# Fitting a two-helix minibinder to the pyrin domain of rat pyrin

The binder covered a mostly helical face of the pyrin domain of rat pyrin, where an exposed tyrosine and phenylalanine sat among several lysines and a glutamate. All structures and outcomes here were computed, with no assay behind them.

Target sequence: MANTRVDHLLNTLEELLPYELEKFKFKLHTTSLEKGHSRIPLSLVKMARPIKLTRLLLTYYGEEYAVRLTLQILRATNQRQLAEELHKATGP

Starting binder: SYRLRRYERRLEYYVDKMWRKLERLEYKYNREGISYREFEREDREIGREYQRDIQNALRRYLSQ

Here is the predicted structure of the unmutated complex.
Amino acid sequence: MANTRVDHLLNTLEELLPYELEKFKFKLHTTSLEKGHSRIPLSLVKMARPIKLTRLLLTYYGEEYAVRLTLQILRATNQRQLAEELHKATGP
Amino acid sequence: SYRLRRYERRLEYYVDKMWRKLERLEYKYNREGISYREFEREDREIGREYQRDIQNALRRYLSQ
Repeated sequence: MANTRVDHLLNTLEELLPYELEKFKFKLHTTSLEKGHSRIPLSLVKMARPIKLTRLLLTYYGEEYAVRLTLQILRATNQRQLAEELHKATGP
Repeated sequence: SYRLRRYERRLEYYVDKMWRKLERLEYKYNREGISYREFEREDREIGREYQRDIQNALRRYLSQ
């Protein structure tokens, strides 16, 4: 119950249909990152299922940036409803 | 098992194929100026092809 951001990230990624999940990973590999952050190696992202992808996001970026980056990617892939739901669930 | 690993390799092949098409599509939209309507149409076609590919891979795996 205490890790609501982690749960919300996982639930969001699990809502993506197969093609949508692969597009998310594509954008994760290609999108601009905030300065000071490393790109997750492609070999780790390729074929990652939502639970592994959530762990990678948290490991590389921490909860706060993982959420912001996920929102950035969802918006860039025309997943506005999921982005709004995640933003509301993890909002300030 | 090697059957499962072959299936996983086939899935990886289809993901790689789909990503290359997305790279080309984004280039066409951002640099060659195709319309948003054309971008959306091609995106849907890529998605349908990917869905058929992974369904075929799964059927092959389950039938053996």

Each round made a few swaps in the current lead, initially the starting binder. Residues are the binder's unless marked as the target's.

## The surface around target Tyr19

Round 1 tried Leu22Glu/Asp43Trp/Gln51Tyr. Leu22, on helix 1, lay against target Lys23 and Phe26. On helix 2, Asp43 hydrogen-bonded to target Tyr19 and paired with target Lys23, while Gln51 grazed target Pro18. The variant's affinity was estimated to be far lower than the current lead's. No reliable binding pose emerged. Putting a charge on a hydrophobic contact and removing a salt bridge could each have contributed.

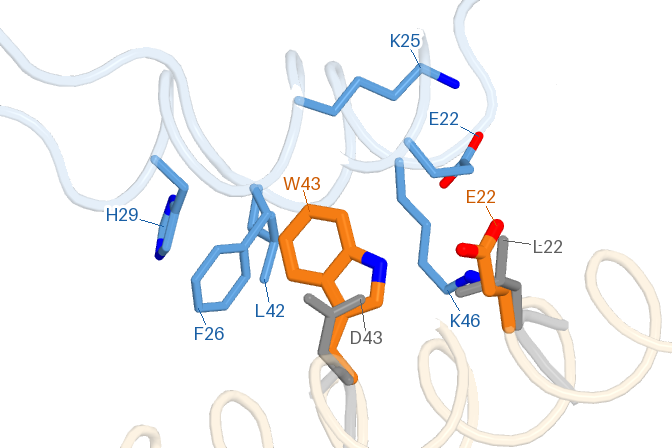
Asp43Trp and Leu22Glu are shown with target residues including Glu22, Lys25 and Phe26, with old side chains gray, new ones orange and target residues blue. In every panel, a dashed line is a polar contact in that particular model; the text counts only contacts that most of the models share.

Round 2 made Gly47Phe/Ile54Met on helix 2, where the old residues just brushed target Tyr19 and Pro18, respectively. The pair was predicted to weaken binding. Phe47 rested on target Tyr19, but Asp43 lost its backbone hydrogen bond to that tyrosine, and Met54 found no lasting contact. The added ring may have crowded an already close fit.

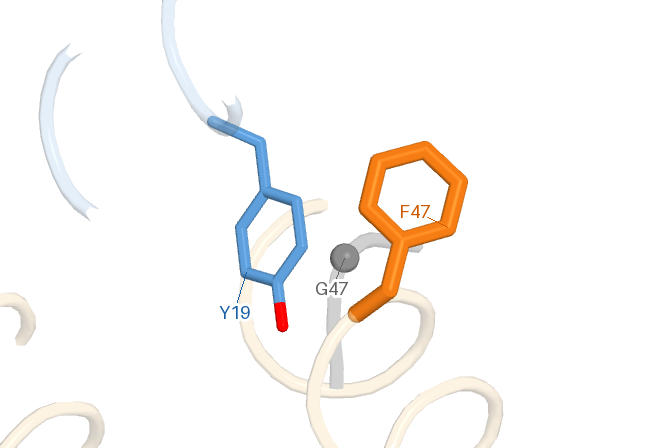
Gly47Phe is shown with target Tyr19.

Round 3 tried Ile46Lys/Gly47Trp. Ile46 leaned on target Tyr19, which Gly47 only skimmed. Set against the current lead, the variant's modelled binding was far inferior, and it could not be placed with confidence. Extra charge and bulk probably disrupted the surface that received the tyrosine.

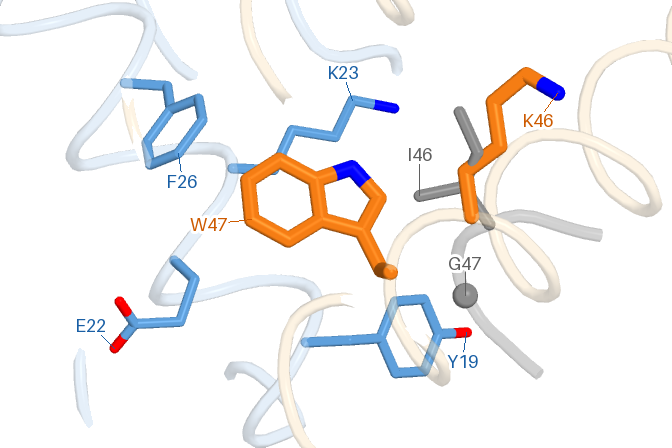
Gly47Trp and Ile46Lys appear with target Tyr19, Glu22, Lys23 and Phe26.

Round 4 brought Tyr36Leu/Gly47Gln, at helix 2 positions in marginal contact with target Asn78 and Tyr19, respectively. With these swaps, predicted binding weakened sharply, leaving no dependable pose. Position 47 seemed to have little room for a side chain, although it was never changed alone.

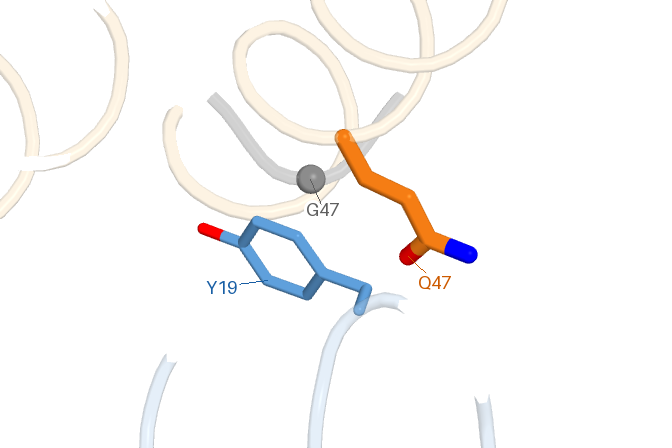
Gly47Gln is drawn with target Tyr19.

## The middle of helix 1 and the flanking salt bridges

Round 5 tried Glu8Leu/Trp19Gln/Glu26Tyr on helix 1. Glu8 scarcely reached target Met47. Trp19 hydrogen-bonded to the backbone of target Glu22 and covered target Lys25, Phe26, His29 and Leu42. Glu26 touched target Phe26 and paired with target Lys27. For this binder, the combination was computed to hinder binding.

Gln19 kept the hydrogen bond but packed only against target Phe26. Tyr26 met target Phe26 and Lys27 without the salt bridge, and Leu8 had no steady partner. Reduced hydrophobic coverage at position 19 was one plausible cost.

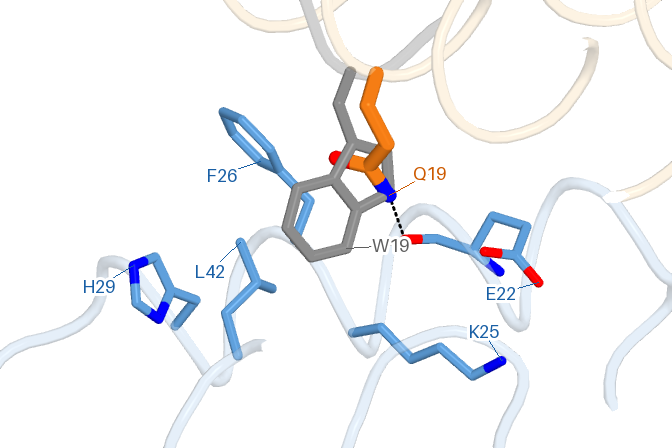
Trp19Gln is shown with target Glu22, Lys25, Phe26, His29 and Leu42.

Round 6 made Trp19Tyr/Ile46Met, changing that same tryptophan and the isoleucine against target Tyr19. Estimated affinity was higher than the current lead's, and both swaps were carried forward. The binder's new Tyr19 hydrogen-bonded to target Glu22 and nestled against target Glu22, Phe26 and Leu42, while Met46 stayed on target Tyr19. A smaller ring may have fitted more easily, but the contacts did not clearly explain the gain.

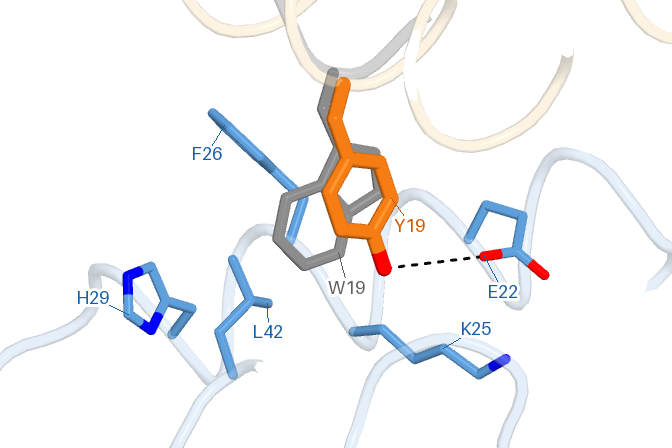
Trp19Tyr appears with target Glu22, Lys25, Phe26, His29 and Leu42.

Round 7 tried Glu12Val/Asp43Thr. Glu12, on helix 1, paired with target Lys46 and touched target Met47, while Asp43 held target Tyr19 and Lys23. The swaps were predicted to weaken binding greatly, and no trustworthy pose remained. Each removed a carboxylate facing a lysine, so lost charge pairing was a likely cause.

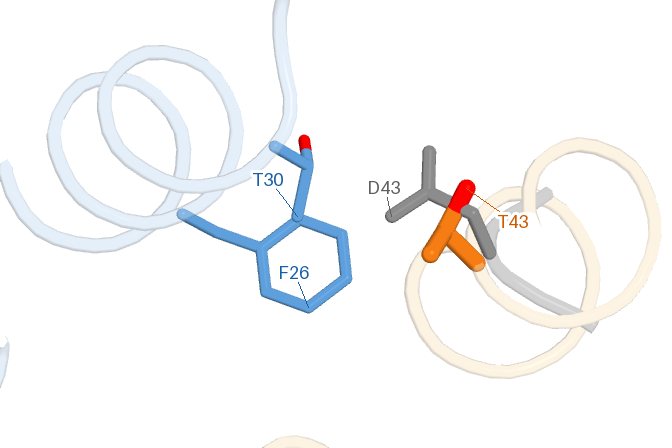
Asp43Thr is drawn with target Phe26 and Thr30.

Round 8 made Asp16Ser/Tyr19Met on helix 1. Asp16 formed a salt bridge with target Lys46, and the binder's Tyr19 contacted target Glu22, Phe26 and Leu42. Against the current lead, modelled binding proved superior, so this variant took over.

Ser16 hydrogen-bonded to target Lys46, and Met19 lay across target Lys25 and Phe26. Elsewhere, Leu22 reached target Tyr19 and Tyr50 gained a hydrogen bond to target Glu22. Flexible methionine may have preserved hydrophobic cover while letting its neighbours settle, though the two swaps were not tested separately.

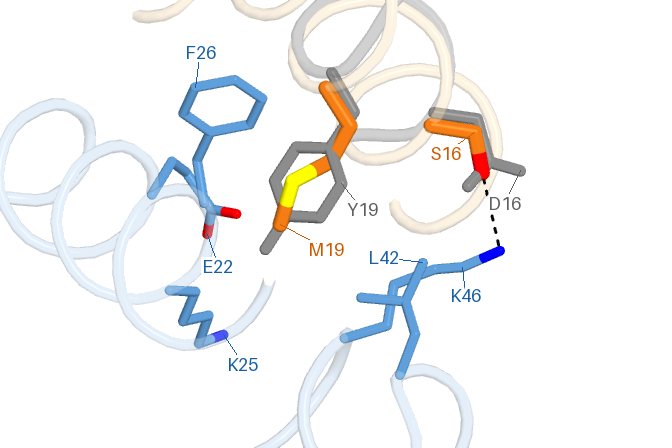
Tyr19Met and Asp16Ser are shown with target Glu22, Lys25, Phe26, Leu42 and Lys46.

## The patch around target Phe26

Round 9 tried Glu12Met/Leu22Trp/Glu26Gln. The glutamates paired with target Lys46 and Lys27, respectively, and Leu22 sat among target Tyr19, Lys23 and Phe26. With these swaps, computed binding fell steeply. The binder shifted: Trp22 added contact with target Glu22, but Met12 had no stable partner, Gln26 only grazed target Phe26, and Ser16 lost its hydrogen bond. The bulky indole and two missing salt bridges could all have favored that displacement.

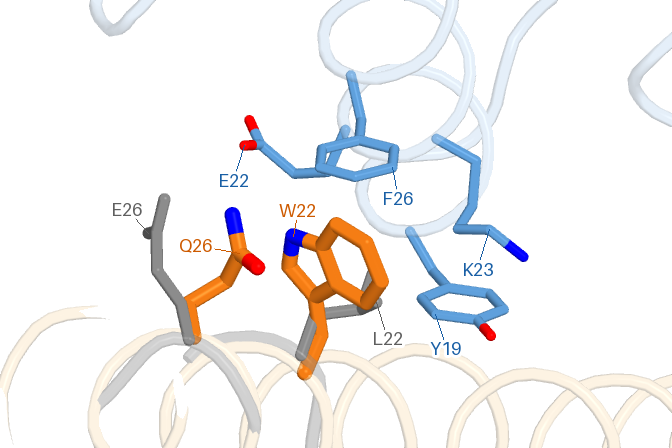
Leu22Trp and Glu26Gln appear with target Tyr19, Glu22, Lys23 and Phe26.

Round 10 made Met19Gly/Glu26Ala. Both old side chains touched target Phe26, with Met19 also meeting target Lys25 and Glu26 pairing with target Lys27. For this binder, the pair was expected to hinder binding severely, and its placement was uncertain. Trimming both probably uncovered the target's ring and cost a salt bridge. Glycine also tends to destabilize helices.

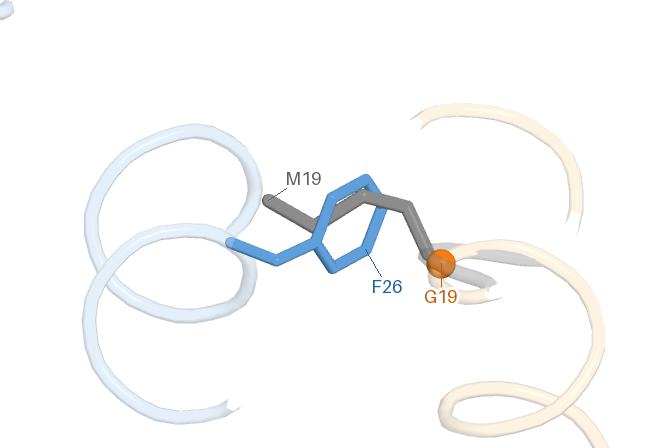
Met19Gly is drawn with target Phe26.

## Contacts near target Pro18 and Lys46

Round 11 tried Met18Val/Met46Ile/Ile54Leu. Met18 and Met46 met target Tyr19 from different helices, and Ile54 now rested on target Pro18. Affinity was estimated to exceed the current lead's, and all three swaps were kept.

Val18 touched target Tyr19 and Glu22, the restored Ile46 stayed on that tyrosine, and Leu54 stayed on target Pro18. Asp43 regained its backbone hydrogen bond to target Tyr19. Compact, branched side chains may together have seated the ring more snugly.

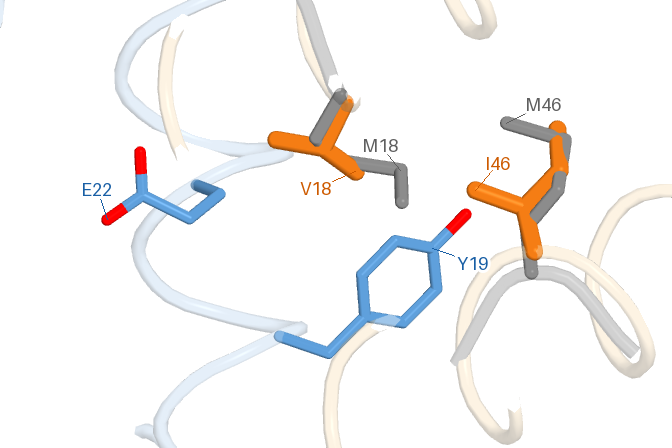
Met18Val and Met46Ile are shown with target Tyr19 and Glu22.

Round 12 made Ser16Asp/Tyr61Leu. Ser16 hydrogen-bonded to target Lys46, whereas Tyr61, near the end of helix 2, had no regular target contact. The swaps had essentially no predicted effect on binding and were not kept. Asp16 formed a salt bridge with target Lys46, and Leu61 remained unengaged. With Glu12 already pairing with that lysine, a second acid perhaps added little.

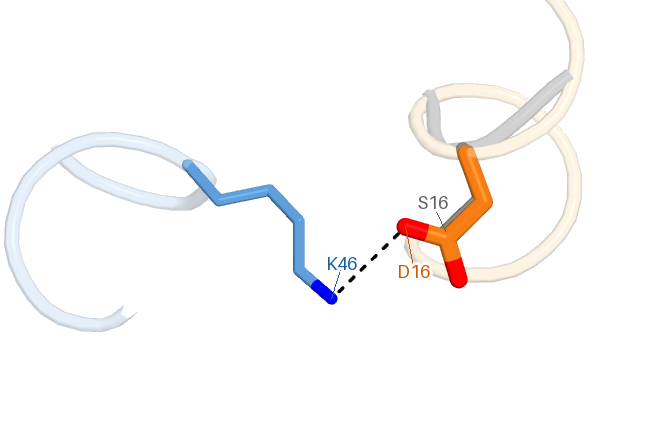
Ser16Asp appears with target Lys46.

Round 13 tried Glu12Trp/Leu54Trp. Glu12 engaged target Lys46 and Met47, and Leu54 covered target Pro18. Compared with the current lead, modelled binding was inferior. The tryptophans still touched target Met47 and Pro18, but position 12 lost its salt bridge, and Leu22 and Asp43 lost packing against target Tyr19. A new salt bridge from Glu8 to target Arg49 apparently did not compensate.

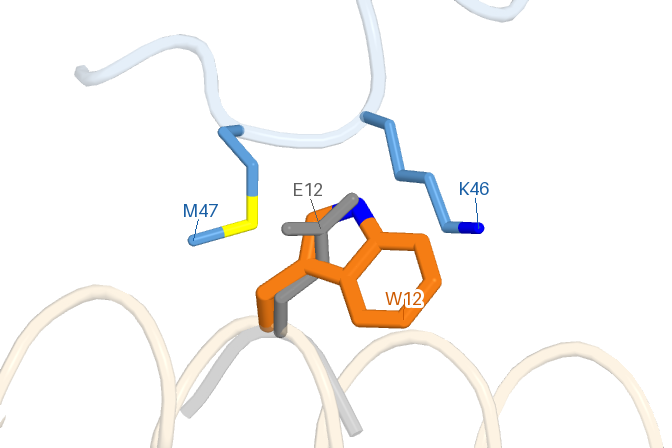
Glu12Trp is drawn with target Lys46 and Met47.

## Helix 1 beside target Lys23 and Lys27

Round 14 made Ser16Asp/Glu26Tyr/Arg59Thr. Ser16 bonded to target Lys46, Glu26 engaged target Phe26 and Lys27, and Arg59 on helix 2 had no consistent target partner. With these swaps, predicted binding held about steady, and the current lead stayed. Asp16 again paired with target Lys46, Tyr26 lay against target Phe26 and Lys27, and Thr59 remained free. Aromatic packing may have offset the salt bridge lost at position 26.

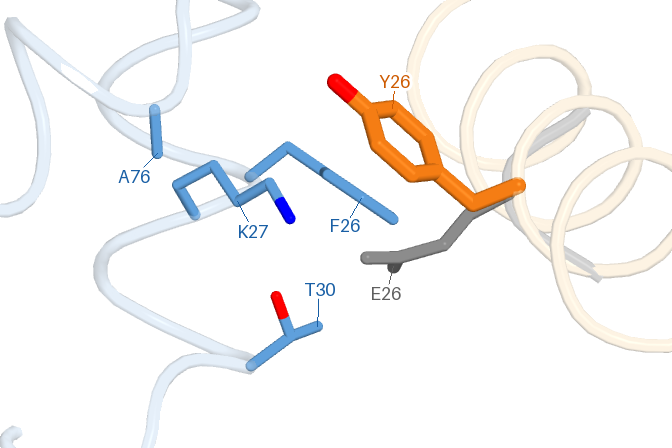
Glu26Tyr is shown with target Phe26, Lys27, Thr30 and Ala76.

Round 15 tried Leu22Val/Gln51Val. Leu22 spanned target Tyr19, Lys23 and Phe26, while Gln51 lightly brushed target Pro18. For this binder, the pair was computed to hinder binding heavily, with no convincing pose. Valine may have been too short to replace Leu22, and it suits a helix less well than either original residue.

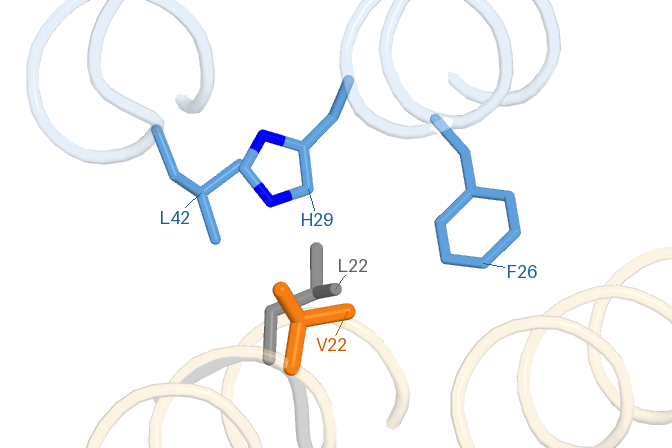
Leu22Val appears with target Phe26, His29 and Leu42.

Round 16 made Leu22Trp/Leu54Val, replacing the leucine among target Tyr19, Lys23 and Phe26 and the one on target Pro18. Estimated affinity was lower than the current lead's. Trp22 reached target Lys23, Phe26, Lys27 and Thr77 but left target Tyr19. Val54 made no lasting contact, and Glu12 lost its salt bridge. Leucine's size probably suited both sites better.

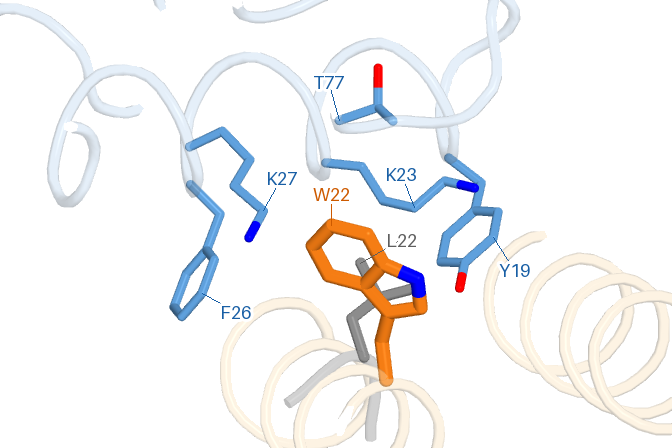
Leu22Trp is drawn with target Tyr19, Lys23, Phe26, Lys27 and Thr77.

## The whole interface

The best design came from round 11 and differed from the start by Asp16Ser/Met18Val/Trp19Met/Ile54Leu. Its interface was modelled confidently, and its predicted binding was far better than the starting binder's.

Final sequence: SYRLRRYERRLEYYVSKVMRKLERLEYKYNREGISYREFEREDREIGREYQRDLQNALRRYLSQ

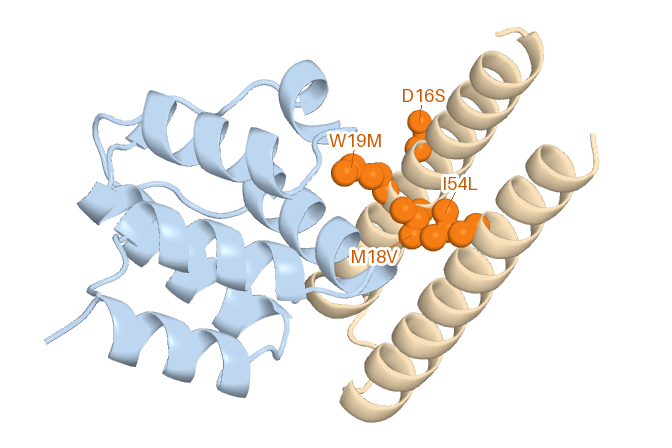
The final complex shows the target in pale blue and the binder in pale orange, with side chains that differ from the start as orange spheres.

The predictions favored medium-sized hydrophobic side chains around the target's exposed rings. Val18, Leu22 and Ile46 joined Tyr50 around target Tyr19, with Leu22 also reaching target Phe26. Met19 ended up against target Lys25 and Leu42, Leu54 covered target Pro18, and Val15 met target Glu22, Lys46 and Met47.

They also favored acids facing the lysines: Glu12 for target Lys46, and Asp43 for target Lys23, with added hydrogen bonds to target Tyr19. Position 16 accepted serine or aspartate, and position 26 appeared to tolerate tyrosine in place of glutamate.

Because swaps always came in groups, the cautions remain inferences. The predictions favored keeping glycine at 47, and avoiding a larger, smaller or charged residue at 22, glycine or glutamine at 19, and loss of the acids at 12 and 43.